# Fitting a helical minibinder to a Nocardia DUF4878 protein

The site on the DUF4878 domain-containing protein from Nocardia terpenica posed a mixed chemical problem: a hydrophobic helical surface bordered by charged side chains and loops. A binder had to cover the greasy part without stranding polar groups away from water. The structures and binding effects described here were all predicted, and none was measured.

Target sequence: MIGCSESSEASPTQASQSPAAQVSTSKAISDPKSEEALKRRANDFNTLTVAKNWDGAWAFYSQRCQAKVESADSLKSLAEIAMKGRNQQLDPNGVTVRVTGSSAQVVTVDNDPSAPADAMKPRTWTFIDGQWMFDNC

Starting minibinder, 69 residues: MESEALRKFLKLFARYIERTKVGDDEESLKKAFEELITLMRNAFGGMSYESVKEIQEFFESEFREIRRR

Here is the predicted structure of the unmutated complex.
Amino acid sequence: MIGCSESSEASPTQASQSPAAQVSTSKAISDPKSEEALKRRANDFNTLTVAKNWDGAWAFYSQRCQAKVESADSLKSLAEIAMKGRNQQLDPNGVTVRVTGSSAQVVTVDNDPSAPADAMKPRTWTFIDGQWMFDNC
Amino acid sequence: MESEALRKFLKLFARYIERTKVGDDEESLKKAFEELITLMRNAFGGMSYESVKEIQEFFESEFREIRRR
């Protein structure tokens, strides 16, 4: 048993423990907490905001941010005012992320020539209940 | 047209004040206004320069009207 029977797992309960010292179940599908998953989530969010689809974008806001804004209808109204005259040109290949545990800072290149300086400020995302959520409020 | 956007902002600001229970003194109203602007700047991908300027000028004008009786 010593060293020869990797397969058998001489454990009393038998090594019905996963054979793969390999990936976990979440890794076998896709790691939702990875930088790649965050970049995909951020690009989905950006696509919605560029399209001015604030109903769709609302679902990306954390509950904490949603409470501050109150409702998707309020988000839409605030966005109309805040983004008046803006032509966002968010570059899907220009997303940079910095992850620290369940928190992240995300920057997206905005090619709008009139974009204000703070358009490319890092925005906070937080991993909540299995998903990266927009938490910059 | 610009009046409509500013009217929408006024309604949202009034609702923000009501929801957060801020006082009606000058300092409290200024703080609430700055908090709402900060929320907007943080929640979106960079407010336009024109929007920031218009909202600030509108607030200053309305604040002077509020101080009058």

A script made each design by placing replacements in the best sequence so far, which I call the parent sequence.

## Helix 2, the following loop and helix 3

For the Ser51Val design, predicted binding stayed about the same, and the parent sequence was kept. Ser51, in binder helix 3, only grazed target Ile81, Ala82 and Lys84, and valine stayed equally peripheral. Binder Glu54 lost its salt bridge to target Lys84, and binder Ile55 its packing against target Ile81, at no evident cost.

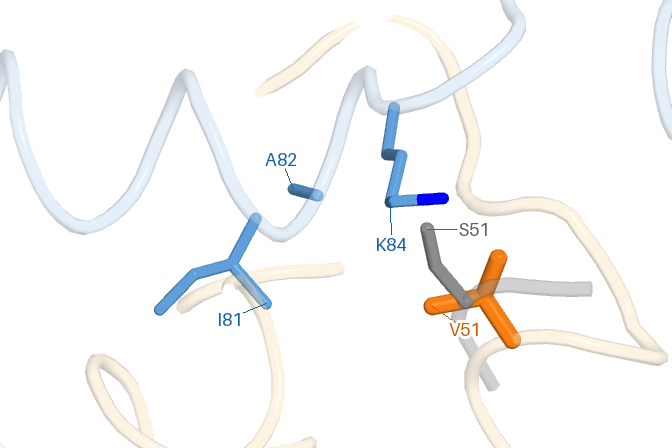
Ser51Val beside target Ile81, Ala82 and Lys84, with the old side chain gray, the new one orange and target residues blue. Each close-up shows one of several predicted models, with close polar atoms joined by dashes; a bond that most other predictions lack is treated as absent in the text.

I'd call Arg19Leu with Gly46Pro and Ser51Ile a heavy loser for predicted binding. In binder helix 1, Arg19 had formed a salt bridge with target Glu70 and a hydrogen bond to the target's Lys68 backbone. In the binder loop, the Gly46 backbone had bonded to target Arg86. The variant could not be placed reliably, so I couldn't assign blame.

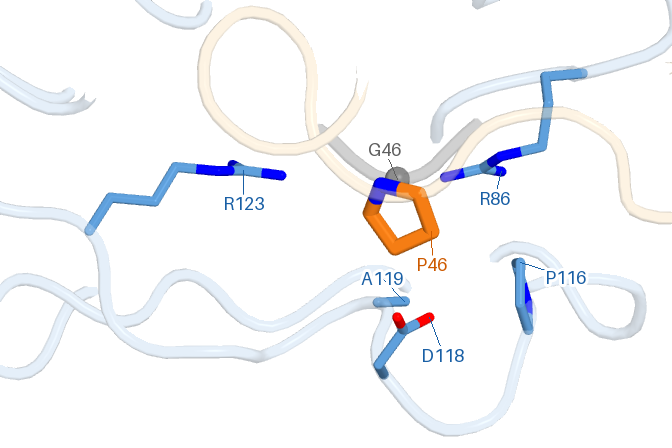
Gly46Pro near target Arg86, Pro116 and Arg123.

Against the parent sequence, Ala43Ile tied on predicted affinity and was not kept. This helix 2 residue traded a backbone hydrogen bond to target Tyr61 for one to target Arg123, and packed against target Tyr61 and Cys137. Its binder neighbours Leu39, Asn42 and Phe44 lost contacts, perhaps cancelling the gain.

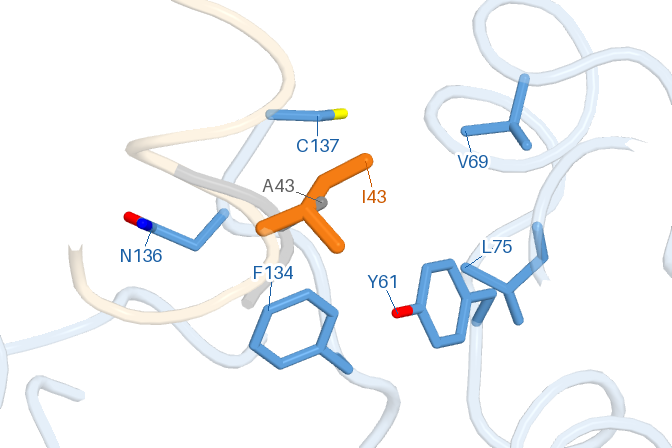
Ala43Ile among target Tyr61, Val69 and Cys137.

The design combining Arg19Leu, Met40Leu and Arg41Glu was predicted to bind far less tightly than the parent sequence. No trustworthy complex emerged. In helix 2, Met40 had covered target Leu78, Ile81 and Ala82, while Arg41 only skimmed target Asp118 and Arg123. Removing the Arg19 salt bridge was again a suspect, though not an isolated one.

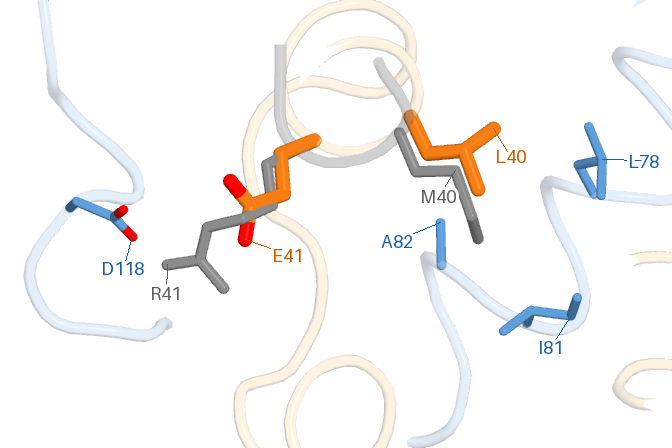
Met40Leu and Arg41Glu with target Leu78, Ile81, Ala82 and Asp118.

For Gly46Tyr, modelled binding deteriorated. Tyrosine lay against target Arg86 and Pro116, but the backbone hydrogen bonds from binder positions 45 and 46 to Arg86 disappeared, and binder Phe44 lost contact with target Met83 and Arg123. The added packing apparently did not repay the disturbance to the loop.

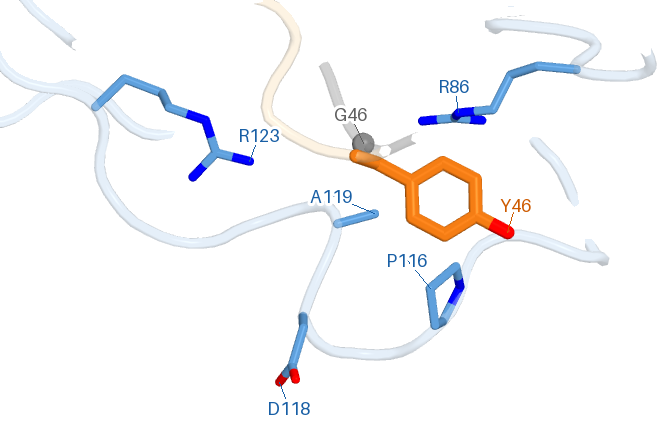
Gly46Tyr near target Arg86, Pro116 and Arg123.

I'd call Glu54Gln neutral for predicted binding, and it was not carried forward. Removing this helix 3 charge ended the salt bridge to target Lys84 and left no lasting contact. That pair probably contributed little, as is common where water competes for both charges.

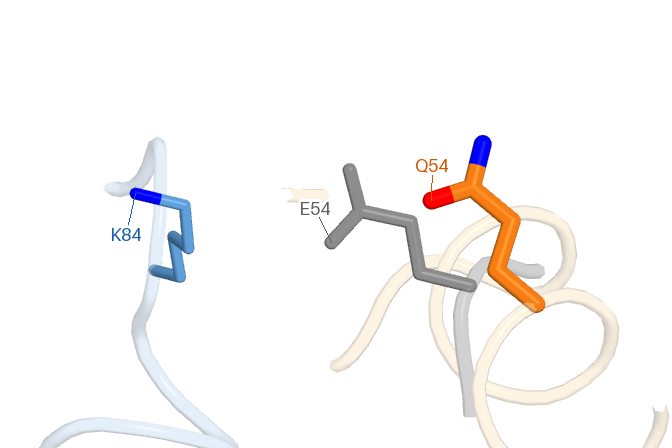
Glu54Gln beside target Lys84.

Against the parent sequence, Met40Val lost on computed affinity. Methionine had spanned target Leu78, Ile81 and Ala82, whereas the short, branched valine reached only Leu78. Binder backbone bonds to target Arg86 and Arg123 also went, suggesting that reach here helped seat the adjoining loop.

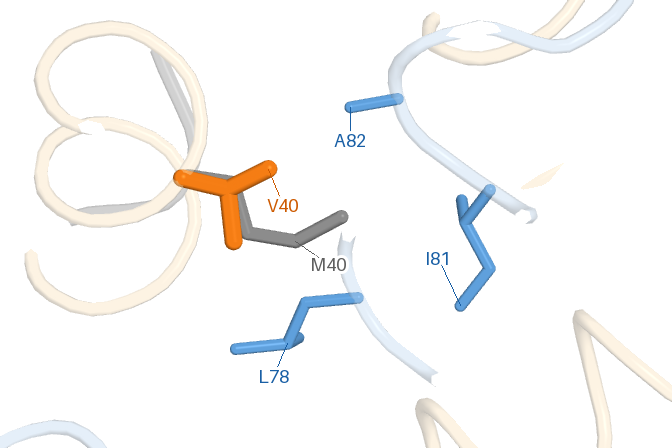
Met40Val facing target Leu78, Ile81 and Ala82.

With Arg19Glu, Ala43Thr and Tyr49Asn, the binder was expected to hold less tightly than the parent sequence. Glu19 put a negative charge beside target Glu70, turning attraction into likely repulsion. Thr43 touched target Tyr61 without the former backbone bond, and position 49 in helix 3 had no stable contact either way. I suspected the charge reversal, but it was not tested alone.

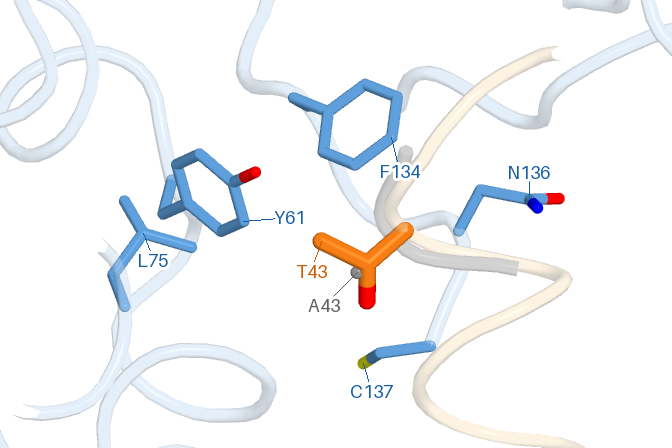
Ala43Thr among target Tyr61, Leu75 and Cys137.

For Arg64Glu, predicted binding was essentially unchanged, so the parent sequence stood. Neither side chain at this helix 3 position engaged the target, which probably explained why reversing the charge mattered so little.

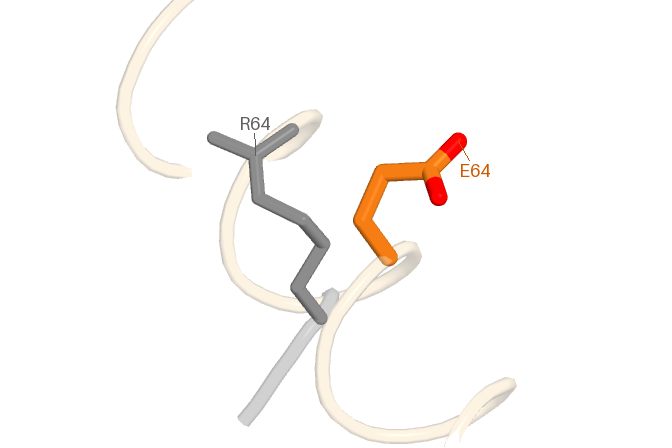
Arg64Glu, with no target residue close enough to draw.

I'd call Arg41Lys with Tyr49Phe and Ile55Glu a loser for modelled binding. Position 41 stayed marginal and position 49 stayed out of contact. Glu55 gave up isoleucine's packing against target Ile81 and took over target Lys84 from binder Glu54. Sacrificing hydrophobic contact merely to move a salt bridge may have been the cost, despite some new packing from helix 1.

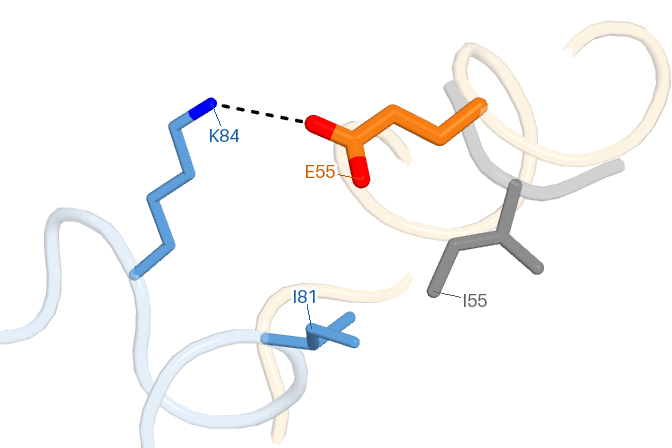
Ile55Glu beside target Ile81 and Lys84.

Against the parent sequence, Gly46Ile lost badly on predicted affinity. Isoleucine reached target Met83, Gln88 and Ala119, and new backbone bonds formed nearby. As with tyrosine, however, the loop's bonds to target Arg86 vanished and binder Phe44 came away from target Met83. A beta-branched residue may have fitted this turn especially poorly.

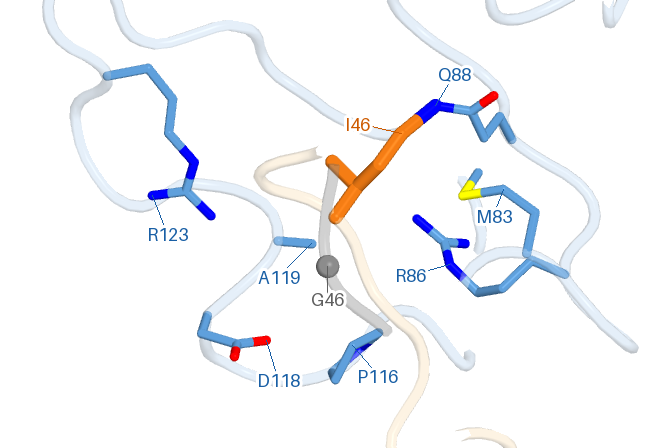
Gly46Ile among target Met83, Arg86, Gln88 and Ala119.

## Helix 1 and the surface around target Ile81

The Ala5Phe design was predicted to bind more tightly, and it became the parent sequence. Alanine, early in helix 1, had hardly reached target Ile81. Phenylalanine packed against both Ile81 and target Lys84, while binder Leu12 also gained contact with Ile81. The ring plausibly covered exposed nonpolar surface, which lysine's long carbon stem can also provide.

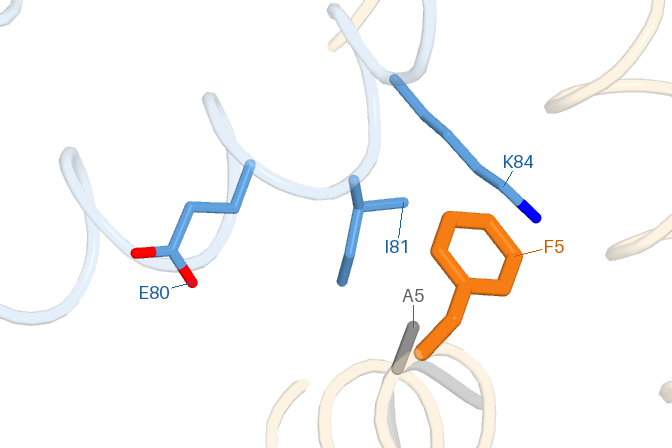
Ala5Phe beside target Glu80, Ile81 and Lys84.

## Helices 2 and 3 along the target's helical face

For Asn42Met with Phe44Tyr and Tyr49Leu, computed binding deteriorated sharply, with no dependable placement. Binder Phe44 had nestled among target Trp54, Leu75, Leu78, Ala79, Ala82 and Met83, where burying a hydroxyl would probably be expensive. But Asn42 had contacted target Asn136 and Cys137, and Tyr49 by now touched target Pro116 and Ala117, so any of the replacements could have contributed.

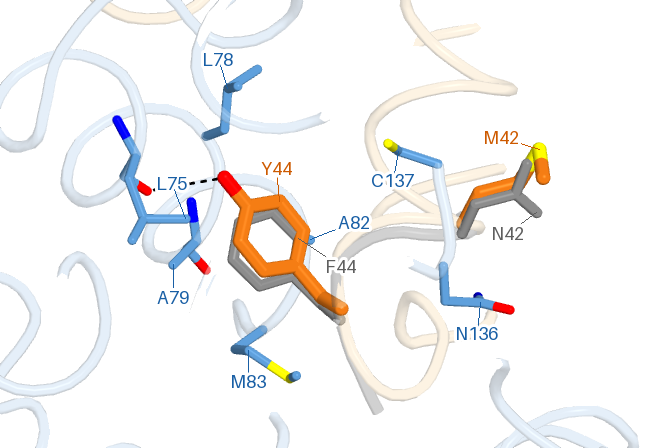
Phe44Tyr and Asn42Met with target Leu75, Leu78, Met83, Asn136 and Cys137.

I'd call Leu39Met a loser for predicted binding. Leucine in helix 2 had sat firmly against target Lys68, Val69 and Cys137, which methionine only brushed. Binder backbone bonds to target Arg86 and Arg123 were lost too. Shape seemed to matter here as well as hydrophobicity.

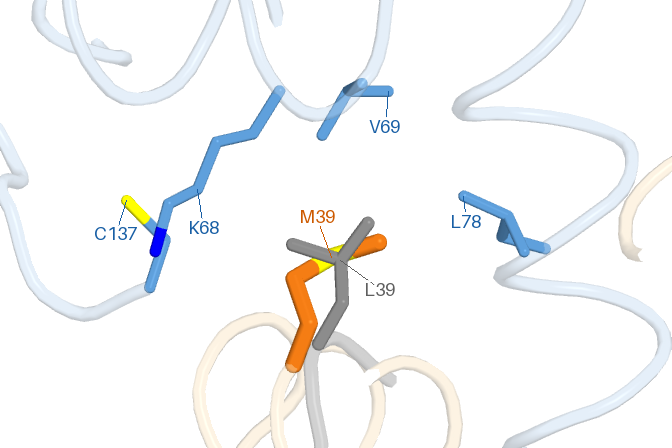
Leu39Met near target Lys68, Val69, Leu78 and Cys137.

Against the parent sequence now carrying Phe5, Ser51Val again tied on modelled affinity and was left behind. This time serine had a hydrogen bond to the target's Ile81 backbone. Valine exchanged it for packing against target Lys84, while binder Ser48 lost its bonds to the target backbone, apparently an even trade overall.

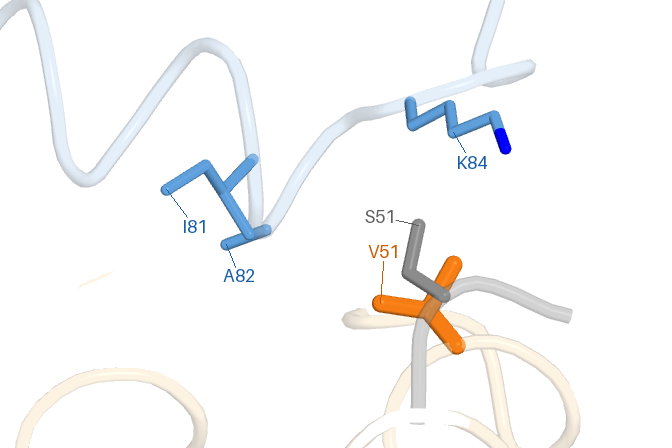
Ser51Val with target Ile81, Ala82 and Lys84.

The design with Arg19Gln, Leu39Ala and Tyr49Phe was predicted to bind much less tightly than the parent sequence. It removed the charge that paired with target Glu70, most of the side chain against target Val69, and the hydroxyl available to the target's Ala117 backbone. Without a credible bound arrangement, these remained only possible causes.

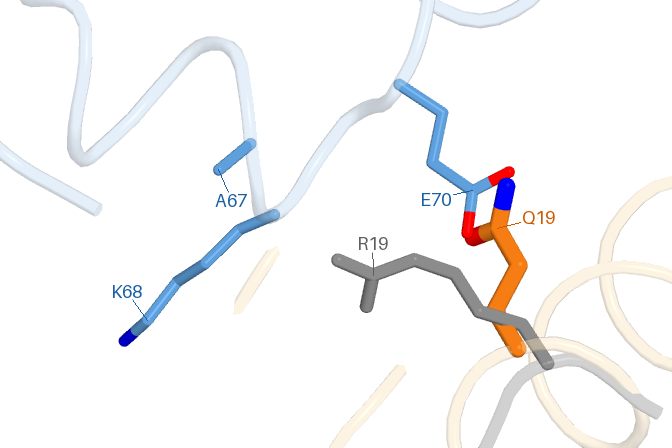
Arg19Gln, laid onto the earlier design's pose, near target Ala67, Lys68 and Glu70.

## The end of helix 2, the loop and neighbouring helix contacts

For Ala43Leu, predicted binding improved, and the replacement joined Phe5 in the parent sequence. Alanine had offered a backbone bond to target Tyr61, whereas leucine packed against target Tyr61 and Val69. Nearby contacts shifted: binder Gly45 switched from target Arg86 to the target's Ala119 backbone, and binder Ser48 met target Met83. Since isoleucine had only tied, leucine's more distant branch may have fitted better, although the two were tried in different parent sequences.

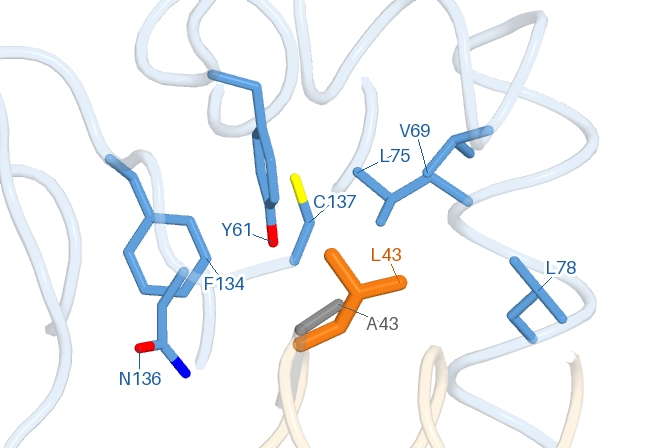
Ala43Leu among target Tyr61, Val69, Leu75 and Cys137.

I'd call Arg41Gln with Gly45Gln and Gly46Val a heavy loser for computed binding. Position 41 remained marginal. Gln45 exchanged the bond to target Ala119 for bonds to target Asn46 and Arg123, and binder Val46 packed against target Arg86, Pro116 and Ala119. Binder Ser48 and Ser51 lost contacts, but the contacts overall did not explain so large a drop. Replacing both glycines may have strained the turn.

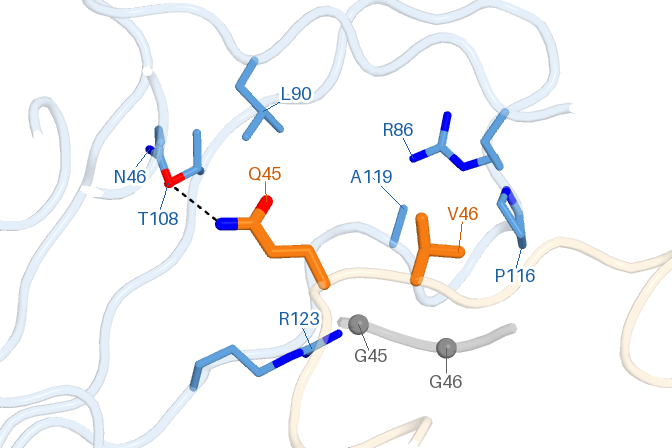
Gly45Gln and Gly46Val near target Asn46, Arg86, Pro116, Ala119 and Arg123.

Against the parent sequence, Leu12Ile with Leu36Phe and Gly46His won on predicted affinity, and all were kept. In helix 1, Ile12 retained target Leu78 and exchanged target Ser77 and Ile81 for Ser74. In helix 2, Phe36 turned a glancing contact with Leu78 into real packing. His46 rested against target Met83, Arg86 and Pro116, and binder Arg15 regained a salt bridge to target Glu70.

Gly46 had already lost its bond to target Arg86 in this parent sequence, so a side chain there may have cost less than in the starting design. No replacement could be credited alone.

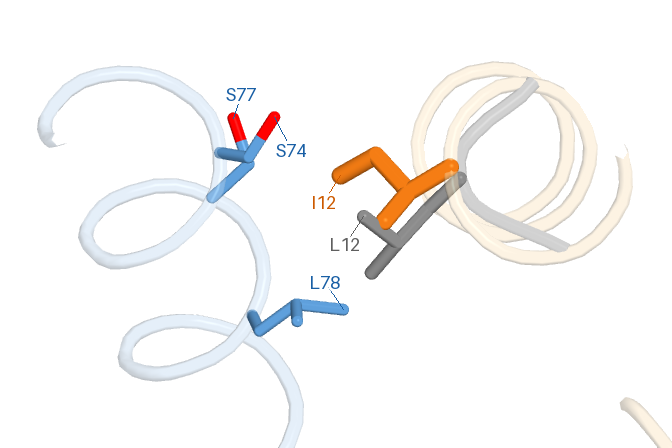
Leu12Ile, with the old binder laid onto the new pose, beside target Ser74, Ser77 and Leu78.

## The whole interface

The best design carried Ala5Phe, Leu12Ile, Leu36Phe, Ala43Leu and Gly46His, and its predicted binding was far better than that of the start.

Final sequence: MESEFLRKFLKIFARYIERTKVGDDEESLKKAFEEFITLMRNLFGHMSYESVKEIQEFFESEFREIRRR

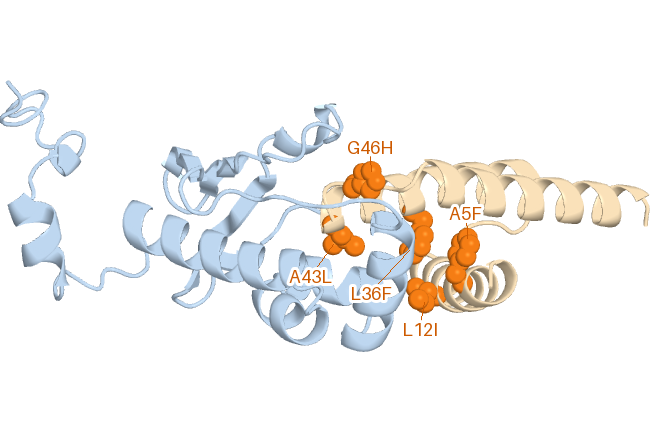
The final complex, with the target pale blue, the binder pale orange and side chains that differ from the start as orange spheres.

The predictions favored a hydrophobic centre, with binder Phe44 among target Trp54, Leu75 and Met83, and the long Met40 across target Leu78, Ile81 and Ala82. They preferred leucine at binder positions 39 and 43, near target Cys137, and phenylalanine at position 5 over target Ile81. Binder Ile12, Phe36 and His46 were supported only as a set. At the rim, the models paired binder Arg15 and Arg19 with target Glu70, and every design lacking Arg19 fared worse, though each also had other replacements.

The predictions argued against valine at binder position 40, methionine at 39, and isoleucine or tyrosine at 46. With less certainty, they disfavored a hydroxyl on Phe44, a charge at 55, proline at 46 and replacing both loop glycines. The single replacements at binder positions 51, 54 and 64 made little difference.